Edits to a minibinder against a contact-dependent growth inhibition immunity protein

Target, a contact-dependent growth inhibition system immunity protein from Pseudomonadota, or possibly one domain of it: MANPHGVSYTMTTNNTADLRSFFGGYFHEDWEMDSSEPDEVIAQFLRSKPSPDEIDRIVAQIRRYLGERDDAAIERGLFEELGCYYLPTADDMSAREWLKHVADLLSKG

Starting design, a 73-residue minibinder with three helices: MVIDLSKYKLTKRERERTKTPEGAVEYFNELKKKFDEVESAPLSEEYKEFSKRSYLKRMLLAARSYEKLLKKQ

The site on the target combines acidic and hydrophobic surfaces. In the starting complex, the binder's N-terminal loop and helix 1 lie against target Glu32, Met33 and Glu37 and reach the acidic pair Asp91 and Asp92. Helix 2 meets target Thr89, Ala90 and Asp92, and the following loop meets Arg76 and Glu80. Helix 3 covers the target's hydrophobic patch of Phe79, Tyr85 and Leu87 and extends to Glu32.

All structures and effects are computed rather than measured, with each effect reflecting how a structure prediction model rates the interface. Each candidate is made from the running best and compared with it.

Candidate 1. R58Y, in helix 3, is predicted to boost binding. Binder Arg58 forms a salt bridge with target Glu32, whereas the tyrosine hydrogen-bonds to Glu32 and rests against both it and Ala90. The ring probably adds useful packing while its hydroxyl preserves a polar link. Contacts also shift around helix 1, where binder Lys12 gains a salt bridge to target Glu37 and binder Arg17 loses its bridge to target Asp92. The edit is carried forward.

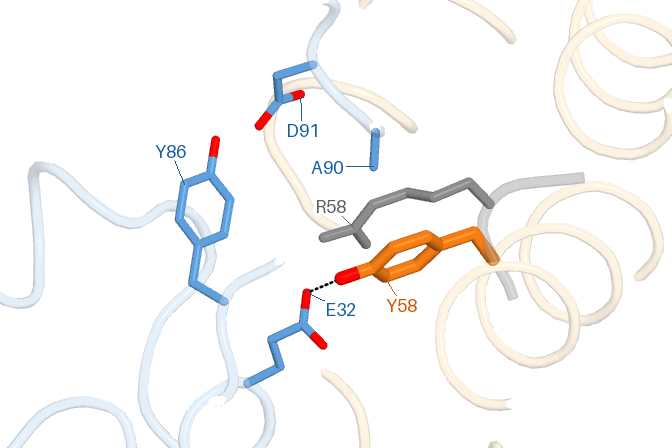
R58Y beside target Glu32, Tyr86, Ala90 and Asp91, with the old side chain in gray, the new one in orange and target residues in blue. These views use one predicted model apiece and draw its polar contacts as dashes; the discussion ignores those that don't recur across predictions.

Candidate 2. S54T and L56F, both in helix 3, are together predicted to be helpful. Binder Ser54 only grazes target Leu87, while threonine, with its extra methyl group, packs against it. Position 56 has no stable target contact before or after. Better coverage of Leu87 is a plausible cause, although the effects of the edits cannot be separated. Both are kept.

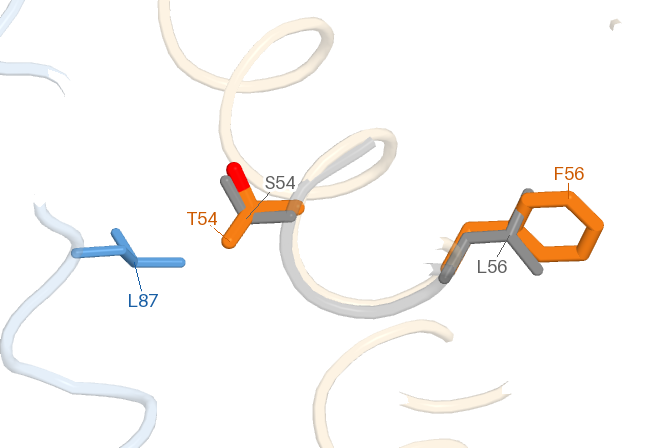
S54T and L56F, shown with target Leu87.

Candidate 3. E14A, in helix 1, is predicted to boost binding. The glutamate has no steady partner on the target, and the alanine lightly touches target Asp91. Binder Thr11 now packs against Asp91 and hydrogen-bonds to it, although binder Arg13 and Lys34 lose salt bridges. A small, uncharged side chain may let this region settle against the acidic surface. This candidate becomes the running best.

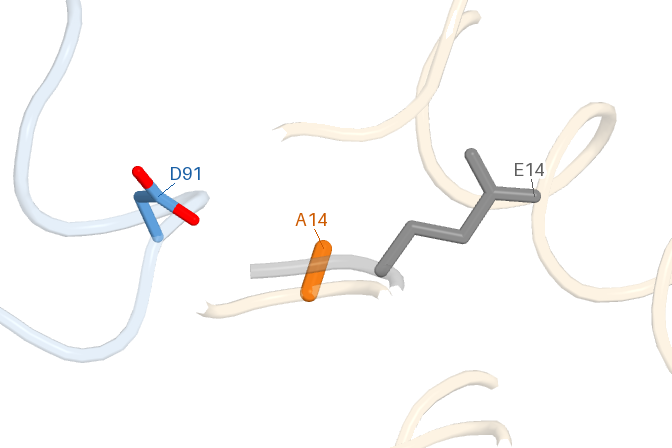
E14A near target Asp91, with the old binder laid onto the new pose.

Candidate 4. The helix 3 edits S51A and K68E are predicted to be helpful as a pair. Alanine at position 51 brushes target Leu87 just as serine does, and neither residue at position 68 engages the target. The contacts do not explain the gain. Both edits are carried forward.

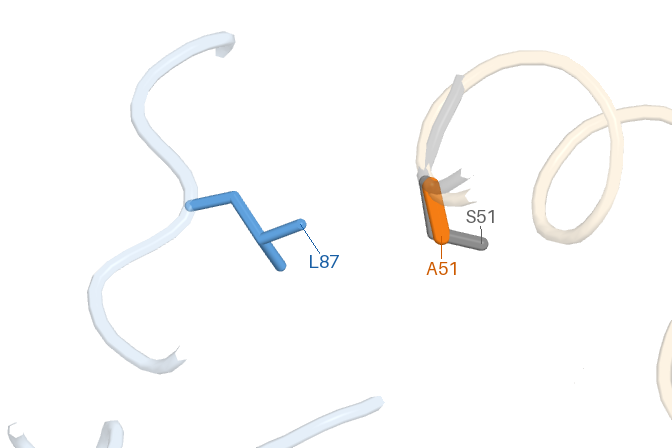
S51A beside target Leu87.

Candidate 5. E30D, in helix 2, is predicted to be harmless, with essentially no change. Binder Glu30 lies near the like charge of target Asp92, and the shorter aspartate draws back from it. Since this brings no benefit, the repulsion is probably minor. The running best keeps Glu30.

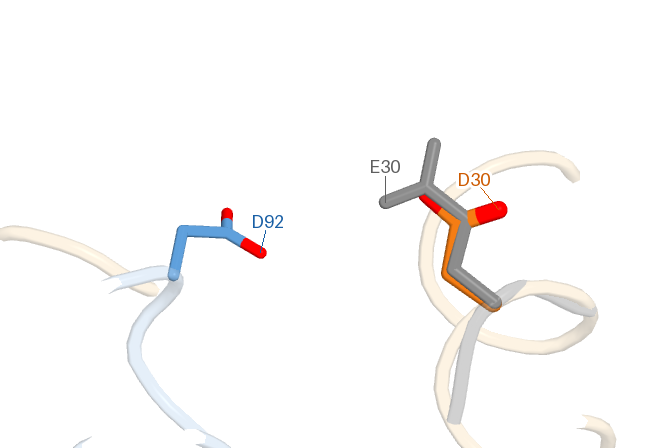
E30D, shown with target Asp92.

Candidate 6. E39D, also in helix 2, is predicted to diminish binding. Neither side chain makes a lasting target contact, so the interface offers no direct explanation. Aspartate is less suited to helices than glutamate and might unsettle the binder itself. The edit is dropped.

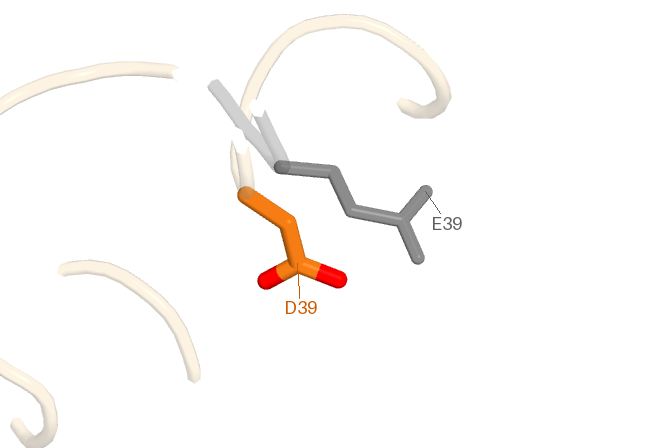
E39D, with no target residue close enough to be drawn.

Candidate 7. R17Y, in helix 1, is predicted to be very harmful. In the running best, binder Arg17 again forms a salt bridge with target Asp92. Tyrosine hydrogen-bonds to the same residue but carries no charge, which suggests that a neutral donor cannot replace the electrostatic attraction here. Arg17 stays.

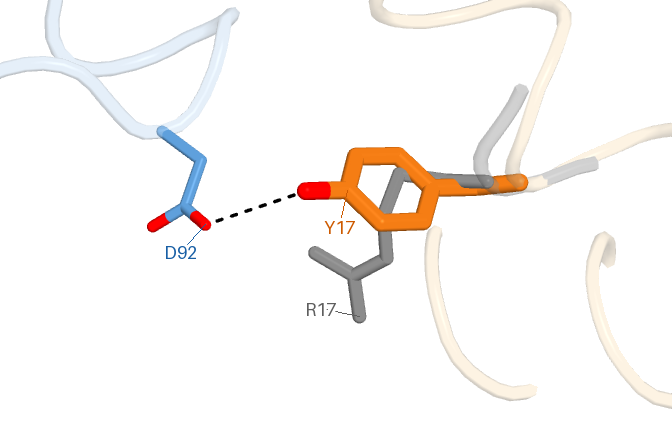
R17Y beside target Asp92.

Candidate 8. Together, A51Y and Y58R in helix 3 are predicted to diminish binding sharply. Binder Tyr51 packs against target Leu87, which alanine only skims. Arg58 keeps the contact that Tyr58 has with target Ala90, adding a hydrogen bond to its backbone and a salt bridge to target Asp91. However, binder Leu31 comes off Ala90, and binder Ser44 loses its hydrogen bond to target Glu80. The new side chains may gain local contacts at the expense of the overall fit. Neither is kept.

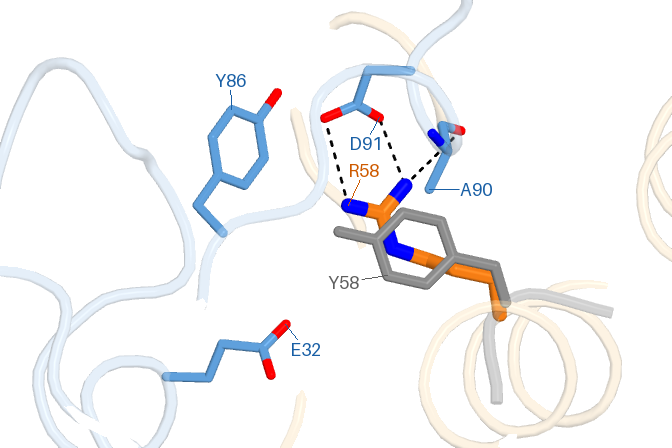
Y58R among target Glu32, Tyr86, Ala90 and Asp91.

Candidate 9. For L10Y, in the N-terminal loop, the predicted effect is strongly harmful. Leucine makes marginal contact with target Ser36, and tyrosine only adds a glancing one with Glu37. Binder Tyr58 gains a hydrogen bond to target Glu32, but binder Arg13 loses its hold on the backbone of target Asp92 and on Met93. The larger ring may displace the start of helix 1. Leu10 is retained.

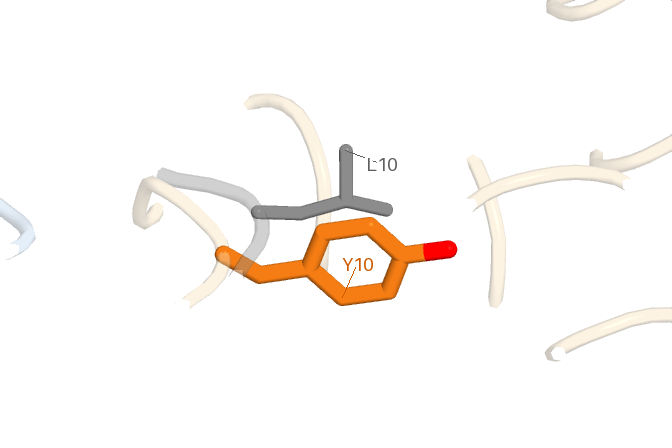
L10Y, with no target residue near enough to be drawn.

Candidate 10. K57N, in helix 3, is predicted to diminish binding greatly. Binder Lys57 forms a salt bridge with target Glu32, while the shorter, neutral asparagine finds no steady partner. Binder Tyr58 picks up a hydrogen bond to Glu32, but this apparently cannot make up for the lost charge pair. The edit is discarded.

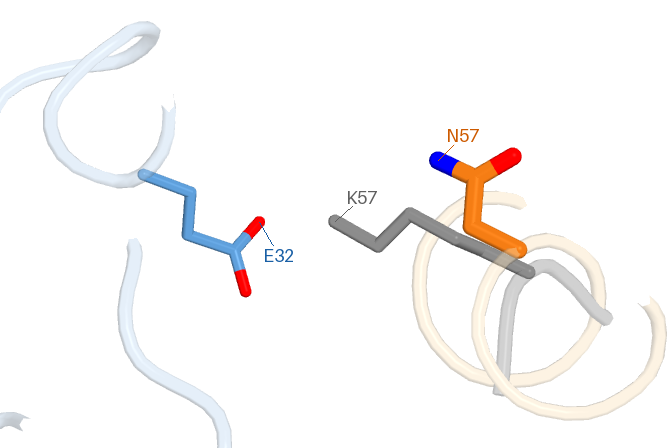
K57N, shown with target Glu32.

Candidate 11. R15K, in helix 1, is predicted to be harmless but no improvement. The salt bridge from binder Arg15 to target Glu37 disappears, as lysine makes no stable contact, while binder Arg17 gains packing against target Asp92. The bridge appears dispensable, at least when the positive charge remains. The running best is unchanged.

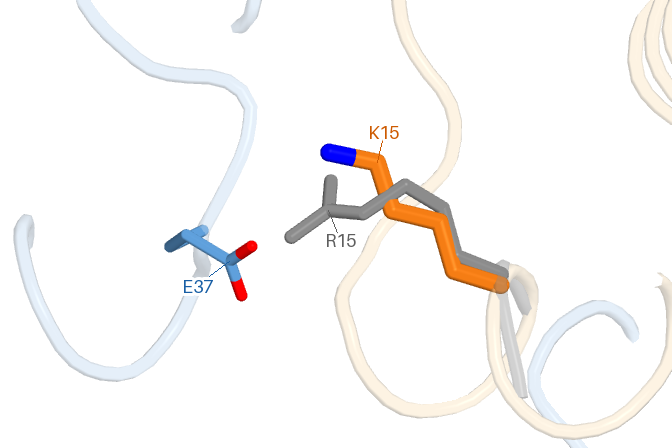
R15K near target Glu37.

Candidate 12. R13D in helix 1, combined with S44A in the loop before helix 3, is predicted to be very harmful. Binder Arg13 hydrogen-bonds to the backbone of target Asp91 and Asp92 and lies against Met93. Aspartate loses all of this and brings negative charge toward an acidic region. Ala44, lacking a hydroxyl, gives up the hydrogen bond from serine to target Glu80. Either loss or both could be responsible, and neither edit is carried forward.

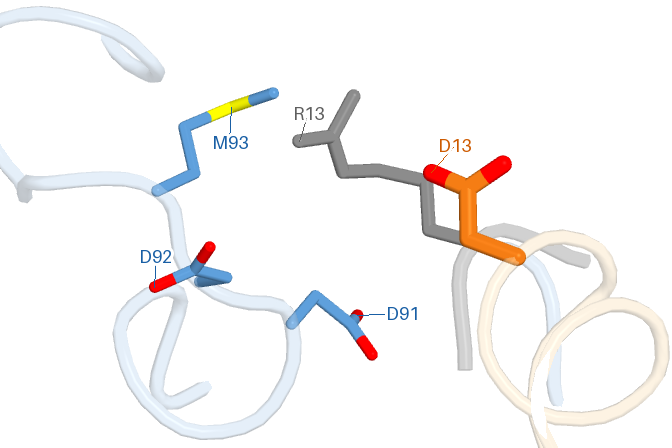
R13D with target Asp91, Asp92 and Met93.

Candidate 13. K7I, in the N-terminal loop, leaves predicted binding about the same. Lysine and isoleucine both rest on target Met33, suggesting that this contact relies on the hydrocarbon part of the side chain and does not need the charge. The running best keeps Lys7.

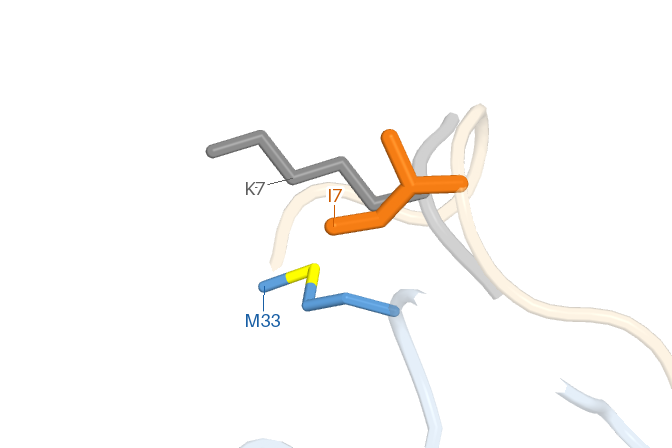
K7I beside target Met33.

Candidate 14. A62V, in helix 3, is predicted to boost binding. Neither residue has a steady target contact, but binder Tyr58, about one helical turn away, now packs against target Asp91 and hydrogen-bonds to it. The bulkier valine may act indirectly by helping to position that ring. The edit joins the running best.

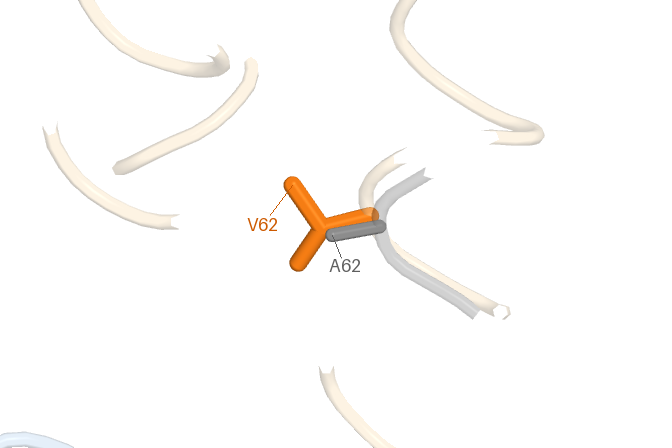
A62V, with no target residue close enough to be shown.

Candidate 15. A14L, in helix 1, is predicted to be strongly harmful. Leucine, like alanine, only grazes target Asp91. Nearby, binder Lys12 stops packing against target Glu37. Binder Arg13 gains packing on target Asp92 but loses its contact with Met93 and its hydrogen bond to the Asp91 backbone. With alanine favored over both glutamate and leucine, small size seems to be what position 14 needs. Ala14 stays.

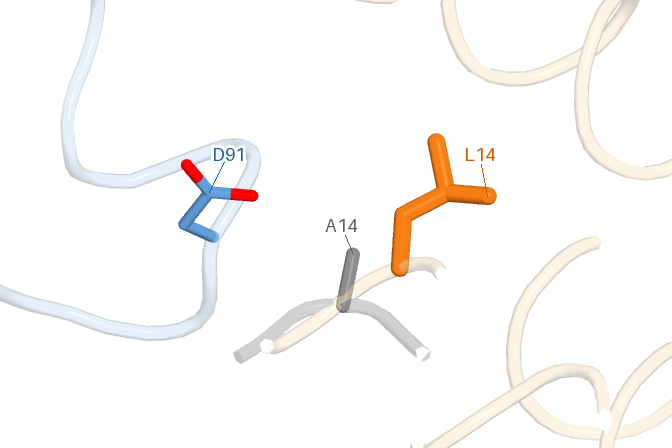
A14L near target Asp91.

Candidate 16. R17G, in helix 1, is predicted to diminish binding severely. Glycine removes the salt bridge to target Asp92, and binder Lys12 no longer packs against target Glu37. Glycine may also loosen the helix, but the similar result with tyrosine points to the lost charge pair as a shared cause. The edit is dropped.

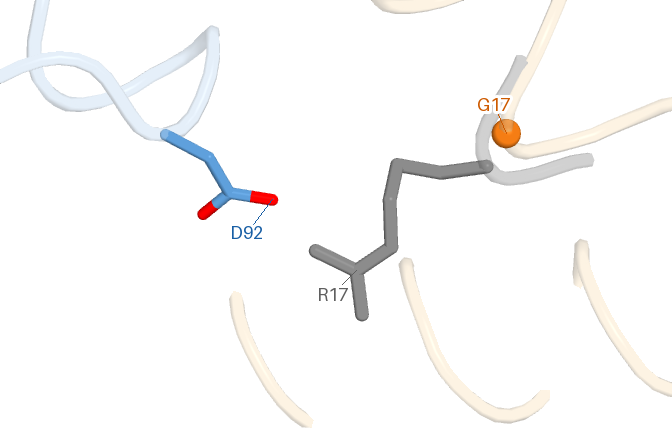
R17G, shown with target Asp92.

Candidate 17. Y47S and F50E, in helix 3, are jointly predicted to be harmless, with little net change. Like tyrosine, binder Ser47 lies against target Phe79 and Glu80, and it adds a hydrogen bond to Glu80, as does the backbone of binder Ser44. Glu50 keeps the contacts of phenylalanine with target Phe79 and Tyr85 but loses Leu87. The new polar links may offset the loss of aromatic surface. The running best retains Tyr47 and Phe50.

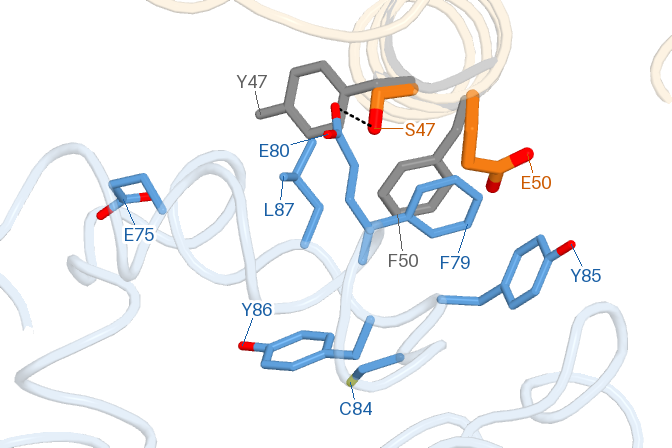
F50E and Y47S with target Glu75, Phe79, Glu80, Cys84, Tyr85, Tyr86 and Leu87.

Candidate 18. Y58R, made alone, is predicted to be harmful. Binder Tyr58 packs against target Ala90 and Asp91 and hydrogen-bonds to Asp91, whereas arginine offers only a salt bridge to Asp91. Although binder Tyr55 gains packing on target Thr89, the ring at position 58 again appears more valuable than a charge. The larger loss in candidate 8 hints that Tyr51 is also unfavorable, though the backgrounds differ at position 62. Tyr58 is kept.

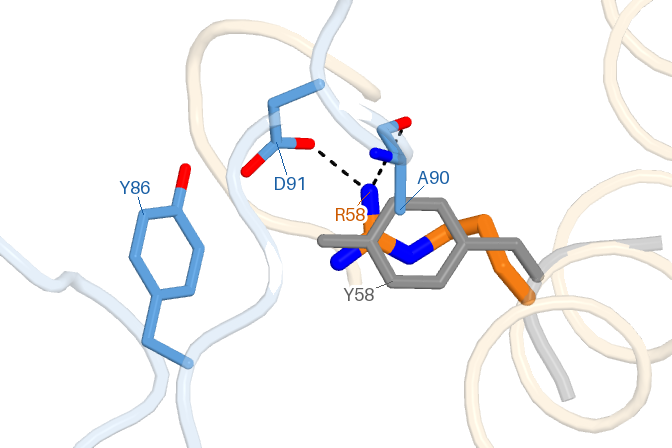
Y58R beside target Tyr86, Ala90 and Asp91.

The best design overall is candidate 14, which carries E14A, S51A, S54T, L56F, R58Y, A62V and K68E. Its interface is modelled with confidence and is predicted to be far better than that of the starting design.

Final sequence: MVIDLSKYKLTKRARERTKTPEGAVEYFNELKKKFDEVESAPLSEEYKEFAKRTYFKYMLLVARSYEELLKKQ

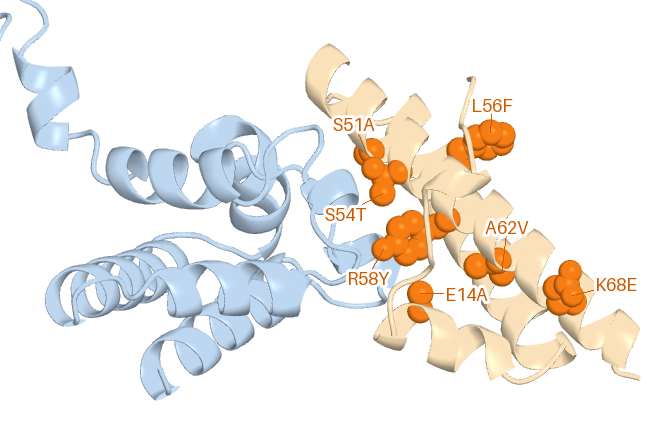
The whole final complex, with the target in pale blue, the binder in pale orange and side chains that differ from the start as orange spheres.

Against this target, the predictions favor positive charge at particular places: binder Arg17 opposite target Asp92, and binder Lys57 opposite target Glu32. Binder Arg13, on the target backbone at Asp91 and Asp92, and binder Ser44, bonded to target Glu80, also look worth keeping, although they are tested only together. Charge is not preferred everywhere, since position 58 does better with a tyrosine that packs on target Ala90 and Asp91.

The favored design covers target Phe79, Tyr85 and Leu87 with binder Tyr47, Phe50, Thr54 and Tyr55, while binder Tyr27, Leu31 and Lys34 hold the segment at target Thr89 and Ala90. Positions with little or no direct contact matter too, with alanine preferred at 14 and valine at 62. There is more latitude at binder positions 7, 15 and 30, and at 47 and 50 when changed together. The predictions argue against removing the charge at 17 or 57, placing a large side chain at 14 or tyrosine at 10, shortening Glu39 to aspartate and, less certainly, introducing an acid at 13 or a bulky ring at 51.